A minibinder for a RusA family endodeoxyribonuclease

A tyrosine on a helix, surrounded by leucines and lysines, marks the site studied here on a RusA family crossover junction endodeoxyribonuclease from Lactobacillaceae. All structures were modelled, and all effects on binding were predicted from them rather than measured.

Target sequence: MKLAFDIEPVQQARPRATRLGKSIRLYDPIDVKNFKLQLKYLAKAKRIKPFDDSIEVSLKFYRKVQASVSHVEHDRRVSGIHRPVVKPDVDNYVKATLDALNGIIWKDDAQIVTLHASKYYSDHPRIEMEVEVLK

Starting binder, 69 residues: QSEEELEERVVKLLIKTIEKYSGNGEIPDKVFMKIFYKVLEKAEKKGMNDQEIEELIDRELREYYKKNQ

Here is the predicted structure of the unmutated complex.
Amino acid sequence: MKLAFDIEPVQQARPRATRLGKSIRLYDPIDVKNFKLQLKYLAKAKRIKPFDDSIEVSLKFYRKVQASVSHVEHDRRVSGIHRPVVKPDVDNYVKATLDALNGIIWKDDAQIVTLHASKYYSDHPRIEMEVEVLK
Amino acid sequence: QSEEELEERVVKLLIKTIEKYSGNGEIPDKVFMKIFYKVLEKAEKKGMNDQEIEELIDRELREYYKKNQ
Repeated sequence: MKLAFDIEPVQQARPRATRLGKSIRLYDPIDVKNFKLQLKYLAKAKRIKPFDDSIEVSLKFYRKVQASVSHVEHDRRVSGIHRPVVKPDVDNYVKATLDALNGIIWKDDAQIVTLHASKYYSDHPRIEMEVEVLK
Repeated sequence: QSEEELEERVVKLLIKTIEKYSGNGEIPDKVFMKIFYKVLEKAEKKGMNDQEIEELIDRELREYYKKNQ
């Protein structure tokens, strides 16, 4: 199954802590919270029956090109000749994305027996995902 | 295709509008999805722009919060 979400990827950032009475509450920074909320509902809108088998998941993260680069460098980045070698790290993109999708496309992240992740530049920021059943 | 673009616009506008009513942007998922599908169907049929979609969303949310206060 191939899916695309028209959302700019956001990394998992360290949760913040606040005190409410006797307890300590952990919460995401606002940009991470908004990303996870949007991705959740974009995924629910796809009306996917959750996978219930061993699955292979492939993720491609497309971030926008920095505004400060030349037109030549911009074209090299969009074409894939130059890949992102800056923060965010690809594993932090994965962490925020899987957290947002928990229980929506598959029942449990434990079903993911193989995971591929790549990061790219694009003028159309998005997350592409492929899910395949391993039989 | 343009249907997927419309779905994305409606999701983003619905989230933004909920933040005006709830302060933390939360409603029950089933309520979110009910309003989403209702707005999406009407927006698709009438070719609504973002302002028209937002006004429709705002009306649906006012009705929900009025009923549940």

That tyrosine, the target's Y41, met V11 and I15 from the binder's first helix and D29, F32 and M33 from its second. Each step began from the best design so far and was compared with it.

Step 1 combined V11→M and I15→W and was computed to be strongly unfavorable. The valine had rested on the target's Y41 and L42, and the isoleucine on its L37, Q38 and Y41. The variant could not be placed reliably, perhaps because larger side chains did not fit between the helices, and both edits were dropped.

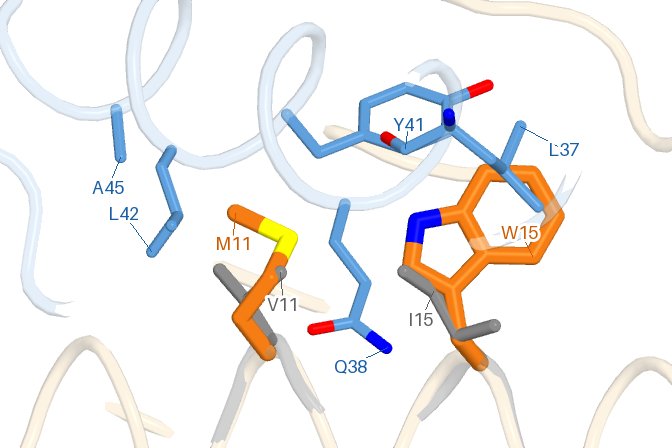
V11→M and I15→W are overlaid on the earlier pose, with old side chains gray, new ones orange and target residues, including L37, Y41 and L42, blue. Dashes in these pictures mark polar contacts in a single prediction; some don't hold up in repeat predictions, and the text doesn't count them.

In step 2, E8→Q was computed to be favorable and was kept. This first-helix glutamate had lain against the target's D6 and L42, bringing like charges together. Glutamine preserved the packing and hydrogen-bonded to the backbone of D6. Trading repulsion for a hydrogen bond probably outweighed the loss of a backbone hydrogen bond from the binder's N24 to the target's K33.

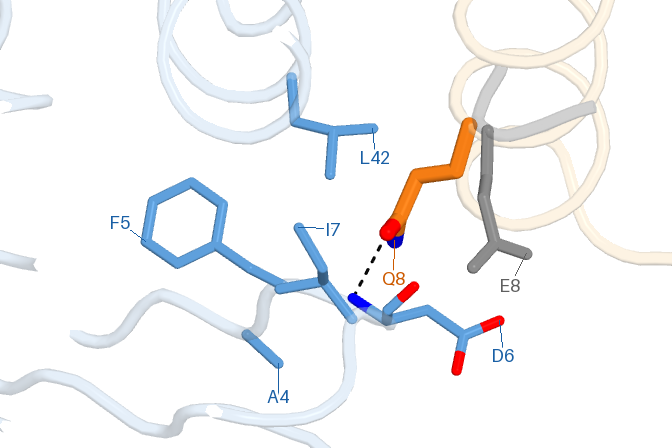
E8→Q is shown with target residues A4, F5, D6, I7 and L42.

Step 3, F32→E with F36→W, came out as highly unfavorable in the computation and was discarded. These second-helix rings had covered the target's Y41 and A45, respectively. No dependable pose remained, and either a charge beside Y41 or extra bulk over A45 could have been responsible.

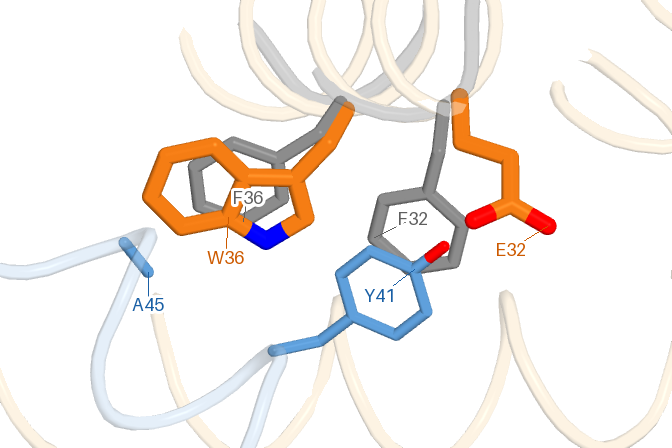
F32→E and F36→W are overlaid on the earlier pose beside target residues Y41 and A45.

F36→M, in step 4, was computed to be unfavorable, so phenylalanine stayed. Methionine still lay against the target's A45, and the contacts alone do not explain the difference. A flexible chain may cover that small residue less well than a flat ring.

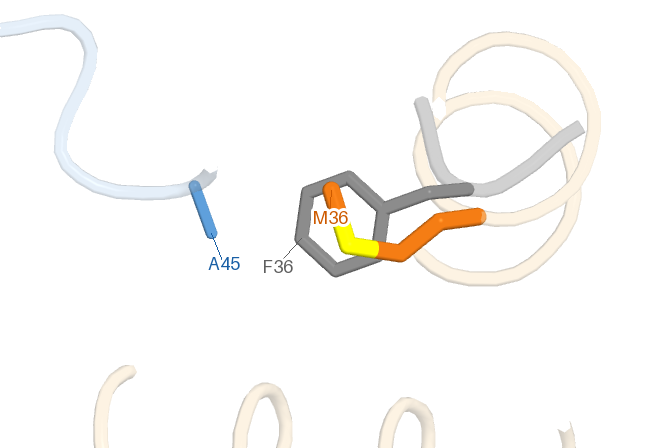
F36→M is shown with the target's A45.

For step 5, V11→W with I15→Y, the computed effect was very unfavorable, and neither edit was retained. Aromatic rings replaced the compact side chains around the target's Y41, and the binder had no convincing placement. Crowding is a plausible cause.

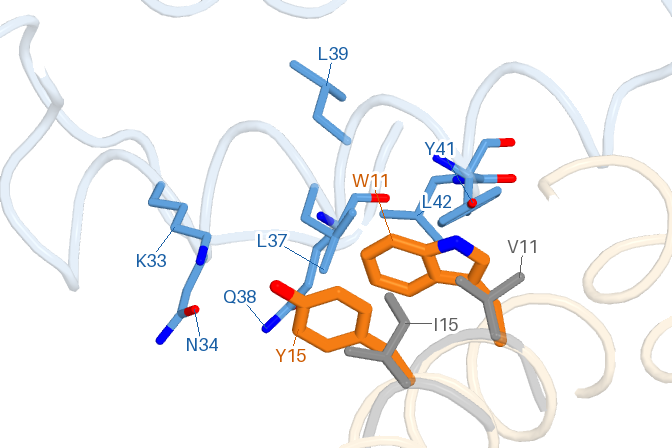
V11→W and I15→Y are overlaid on the earlier pose near target residues L37, Q38, Y41 and L42.

Step 6 made the edit D29→I, which was computed to be strongly unfavorable and was set aside. The aspartate had formed a salt bridge with the target's K40 while touching and hydrogen-bonding to Y41. Isoleucine can supply neither polar interaction, which may be why no reliable complex emerged.

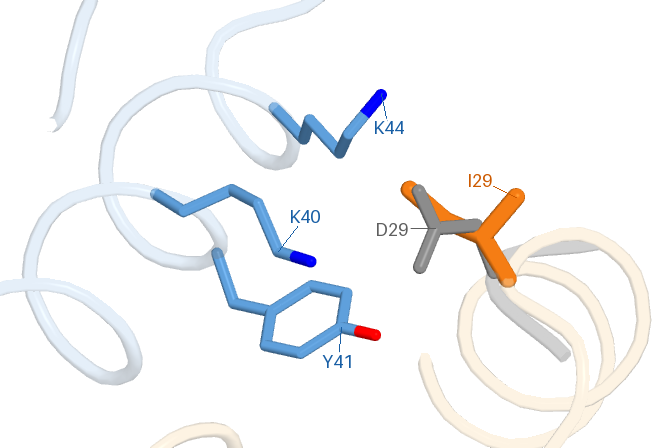
D29→I is overlaid on the earlier pose beside target residues K40, Y41 and K44.

The computation found F36→I, step 7, highly unfavorable, and it was dropped. With the ring over the target's A45 gone, the binder's position became uncertain. Isoleucine is shorter and branches near the backbone, suggesting that reach and shape mattered here beyond hydrophobicity.

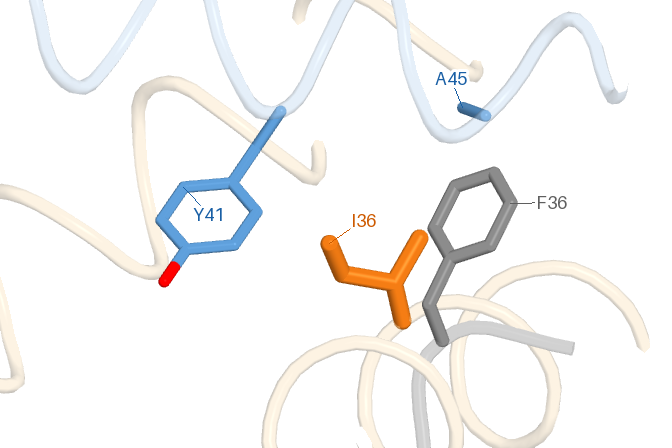
F36→I is shown with target residues Y41 and A45.

In step 8, D29→T was computed to be very unfavorable and was not kept. Threonine can form hydrogen bonds, as aspartate had with the target's Y41, but cannot make a salt bridge to K40. The lack of a dependable pose pointed toward a need for the negative charge.

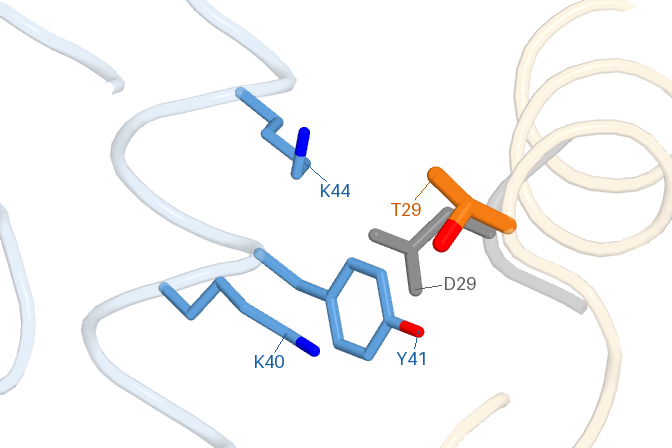
D29→T is overlaid on the earlier pose near target residues K40, Y41 and K44.

Step 9, V11→Y, had a strongly unfavorable computed effect, and valine remained. Where valine had touched the target's Y41 and L42, tyrosine met Y41, K44 and A45 and hydrogen-bonded to the K44 backbone, with the binder sitting differently. The ring probably did not fit the original arrangement, and a new hydrogen bond need not repay such a shift.

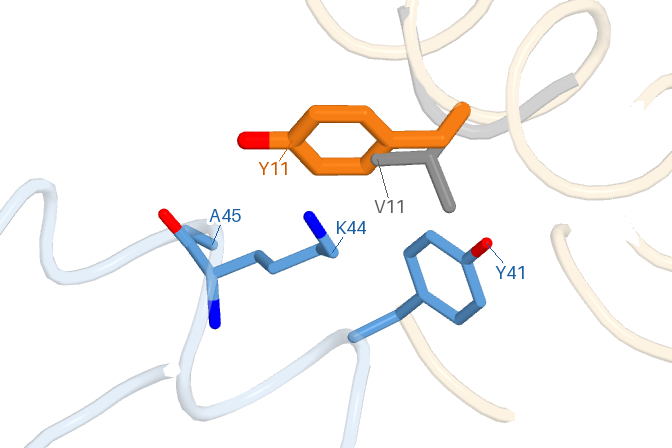
V11→Y is shown with target residues Y41, K44 and A45, with the old binder overlaid on the new pose.

V11→L and K12→Y, paired in step 10, were computed to be highly unfavorable and were discarded. The lysine had held the target's D6 through a salt bridge and a hydrogen bond to its backbone. Losing that charge pair, or reshaping the neighboring contact with the target's Y41 and L42, could explain why the variant found no clear position.

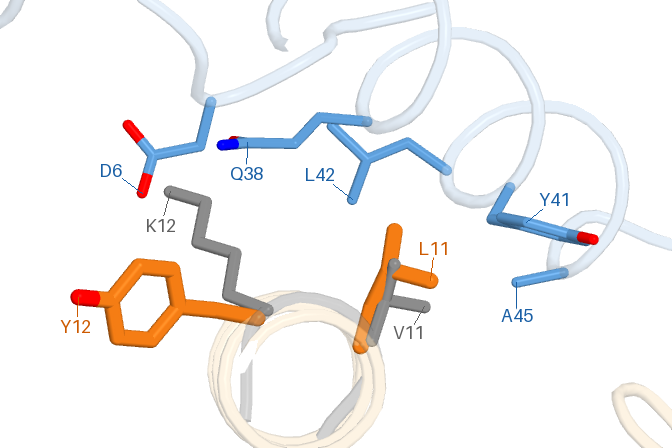
V11→L and K12→Y are overlaid on the earlier pose near target residues D6, Y41 and L42.

Step 11 introduced I15→H, computed to be very unfavorable and not carried forward. Isoleucine had nestled against the target's L37, Q38 and Y41, whereas the variant gave no trustworthy pose. A flat, polar ring probably suited this largely nonpolar patch poorly.

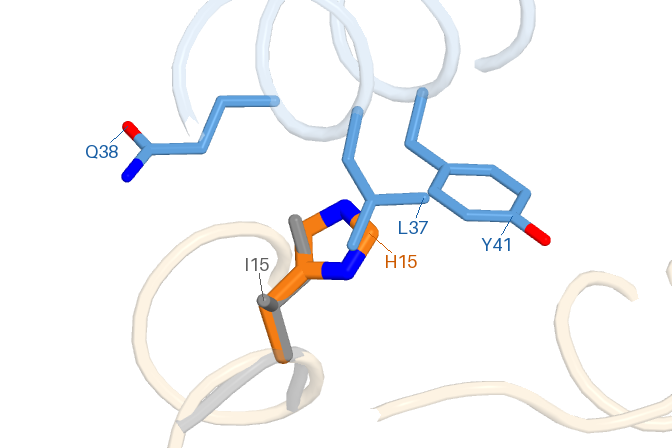
I15→H is overlaid on the earlier pose beside target residues L37, Q38 and Y41.

In step 12, V11→W with Y37→Q was strongly unfavorable by computation, and both were dropped. The binder's Y37 had leaned on and hydrogen-bonded to the target's R47. No reliable pose showed what replaced this, though the earlier tyrosine at binder position 11 made bulk against the target's Y41 and L42 a reasonable suspect.

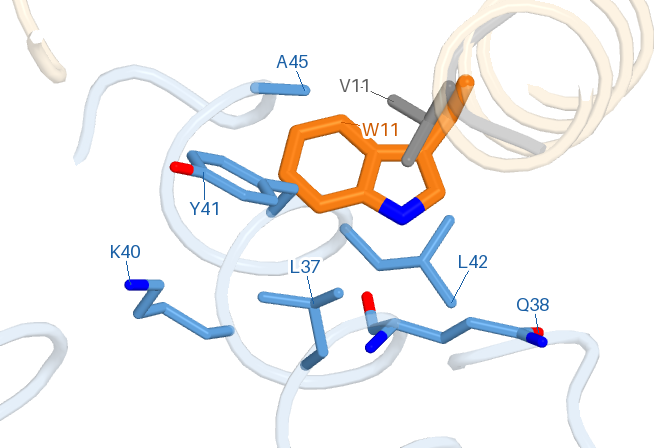
V11→W is overlaid on the earlier pose near target residues Q38, Y41, L42 and A45.

Step 13 joined I27→F and F32→L, a pair computed to be highly unfavorable and left behind. The binder's loop residue I27 had only grazed the target's Y41, while F32 had pressed against it. The variant could not be positioned with confidence, so the cost of adding one ring could not be separated from that of removing the other.

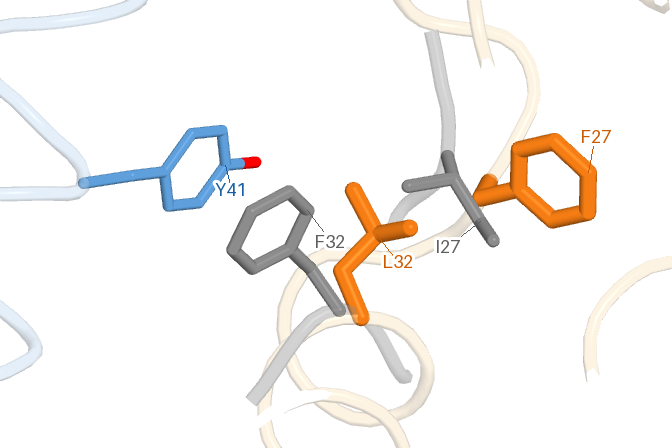
I27→F and F32→L are overlaid on the earlier pose beside the target's Y41.

E19→I and Y37→D, in step 14, were computed to be favorable, and both entered the best design so far. Binder position 19 only brushed the target's N34 before and after. Aspartate at 37 replaced tyrosine's hydrogen bond and packing with a salt bridge to the target's R47. Elsewhere, the binder's E4 regained a salt bridge to the target's K46, Q8 hydrogen-bonded to the target's A4 backbone, and K12 settled against the target's D6. Better charge pairing was a plausible cause, but neither edit was tested alone.

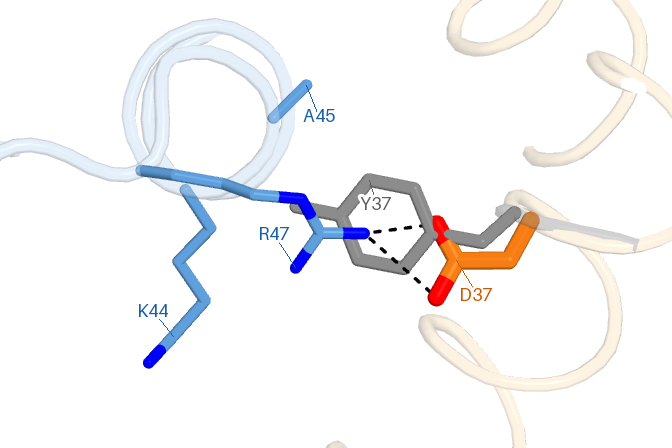
Y37→D is shown with target residues K44, A45 and R47.

Step 15, V11→I with F32→M, was computed to be very unfavorable and was not adopted. Isoleucine still touched the target's Y41 and L42, methionine still touched Y41, and the binder's M33 gained contact with that ring. However, the binder's Q8 lost its hold on the target's A4 backbone and L42, and K12 lost its hydrogen bond to the target's D6 backbone. Modest changes at the center may have displaced the edge of the interface.

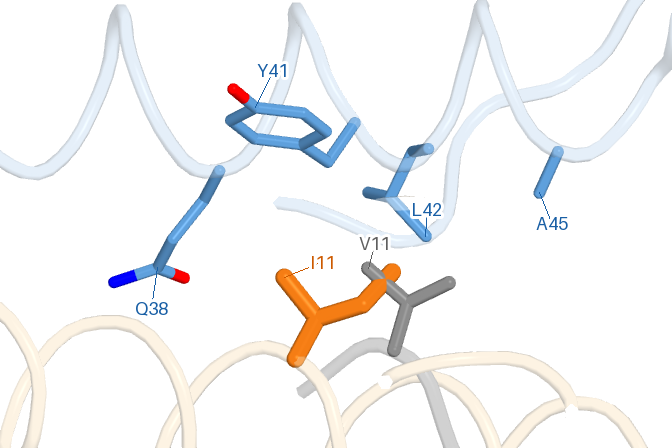
V11→I is shown with target residues Q38, Y41, L42 and A45.

For step 16, I15→V with D29→E, the computed effect was favorable, and both were kept. Valine retained contact with the target's L37, Q38 and Y41. Glutamate gave up the hydrogen bond to Y41 but kept salt bridges to the target's K40 and K44, lying along both lysines and the tyrosine. The binder's I19 now rested on the target's N34 and L37. A smaller side chain and a longer acid may have allowed a closer fit, though their contributions were not separated.

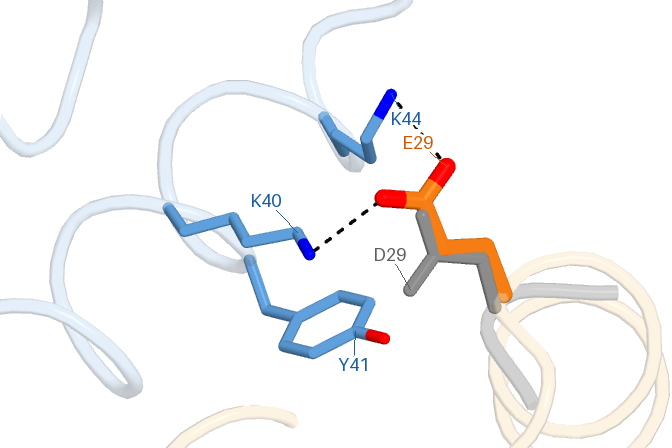
D29→E is shown with target residues K40, Y41 and K44.

The best design overall carried E8→Q, I15→V, E19→I, D29→E and Y37→D. It was computed to be far more favorable than the start, with a confidently predicted interface.

Final sequence: QSEEELEQRVVKLLVKTIIKYSGNGEIPEKVFMKIFDKVLEKAEKKGMNDQEIEELIDRELREYYKKNQ

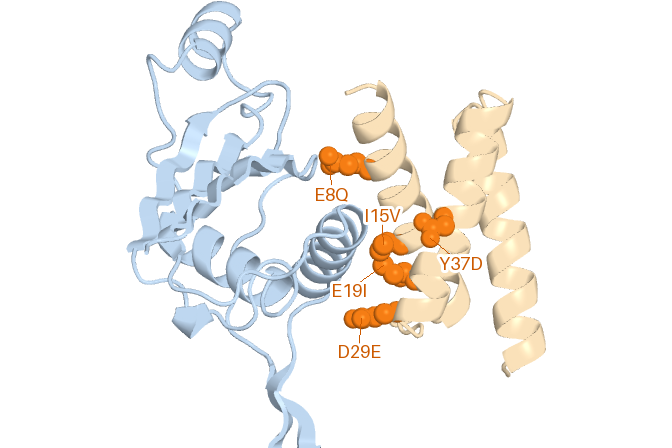
The final complex is shown with the target pale blue, the binder pale orange and the side chains that differ from the start as orange spheres.

The predictions favor a closely fitted hydrophobic center around the target's Y41: valine at binder position 11, a compact aliphatic residue at 15, and phenylalanines at 32 and, over the target's A45, at 36. Around it, they favor acids at binder positions 4, 29 and 37, facing the target's K46, K40 and K44, and R47, with neutral glutamine at 8 and lysine at 12 beside the target's D6. They argue against bulky rings at binder positions 11 and 15, replacing the phenylalanines, removing the charge at 29, and placing an acid next to the target's D6.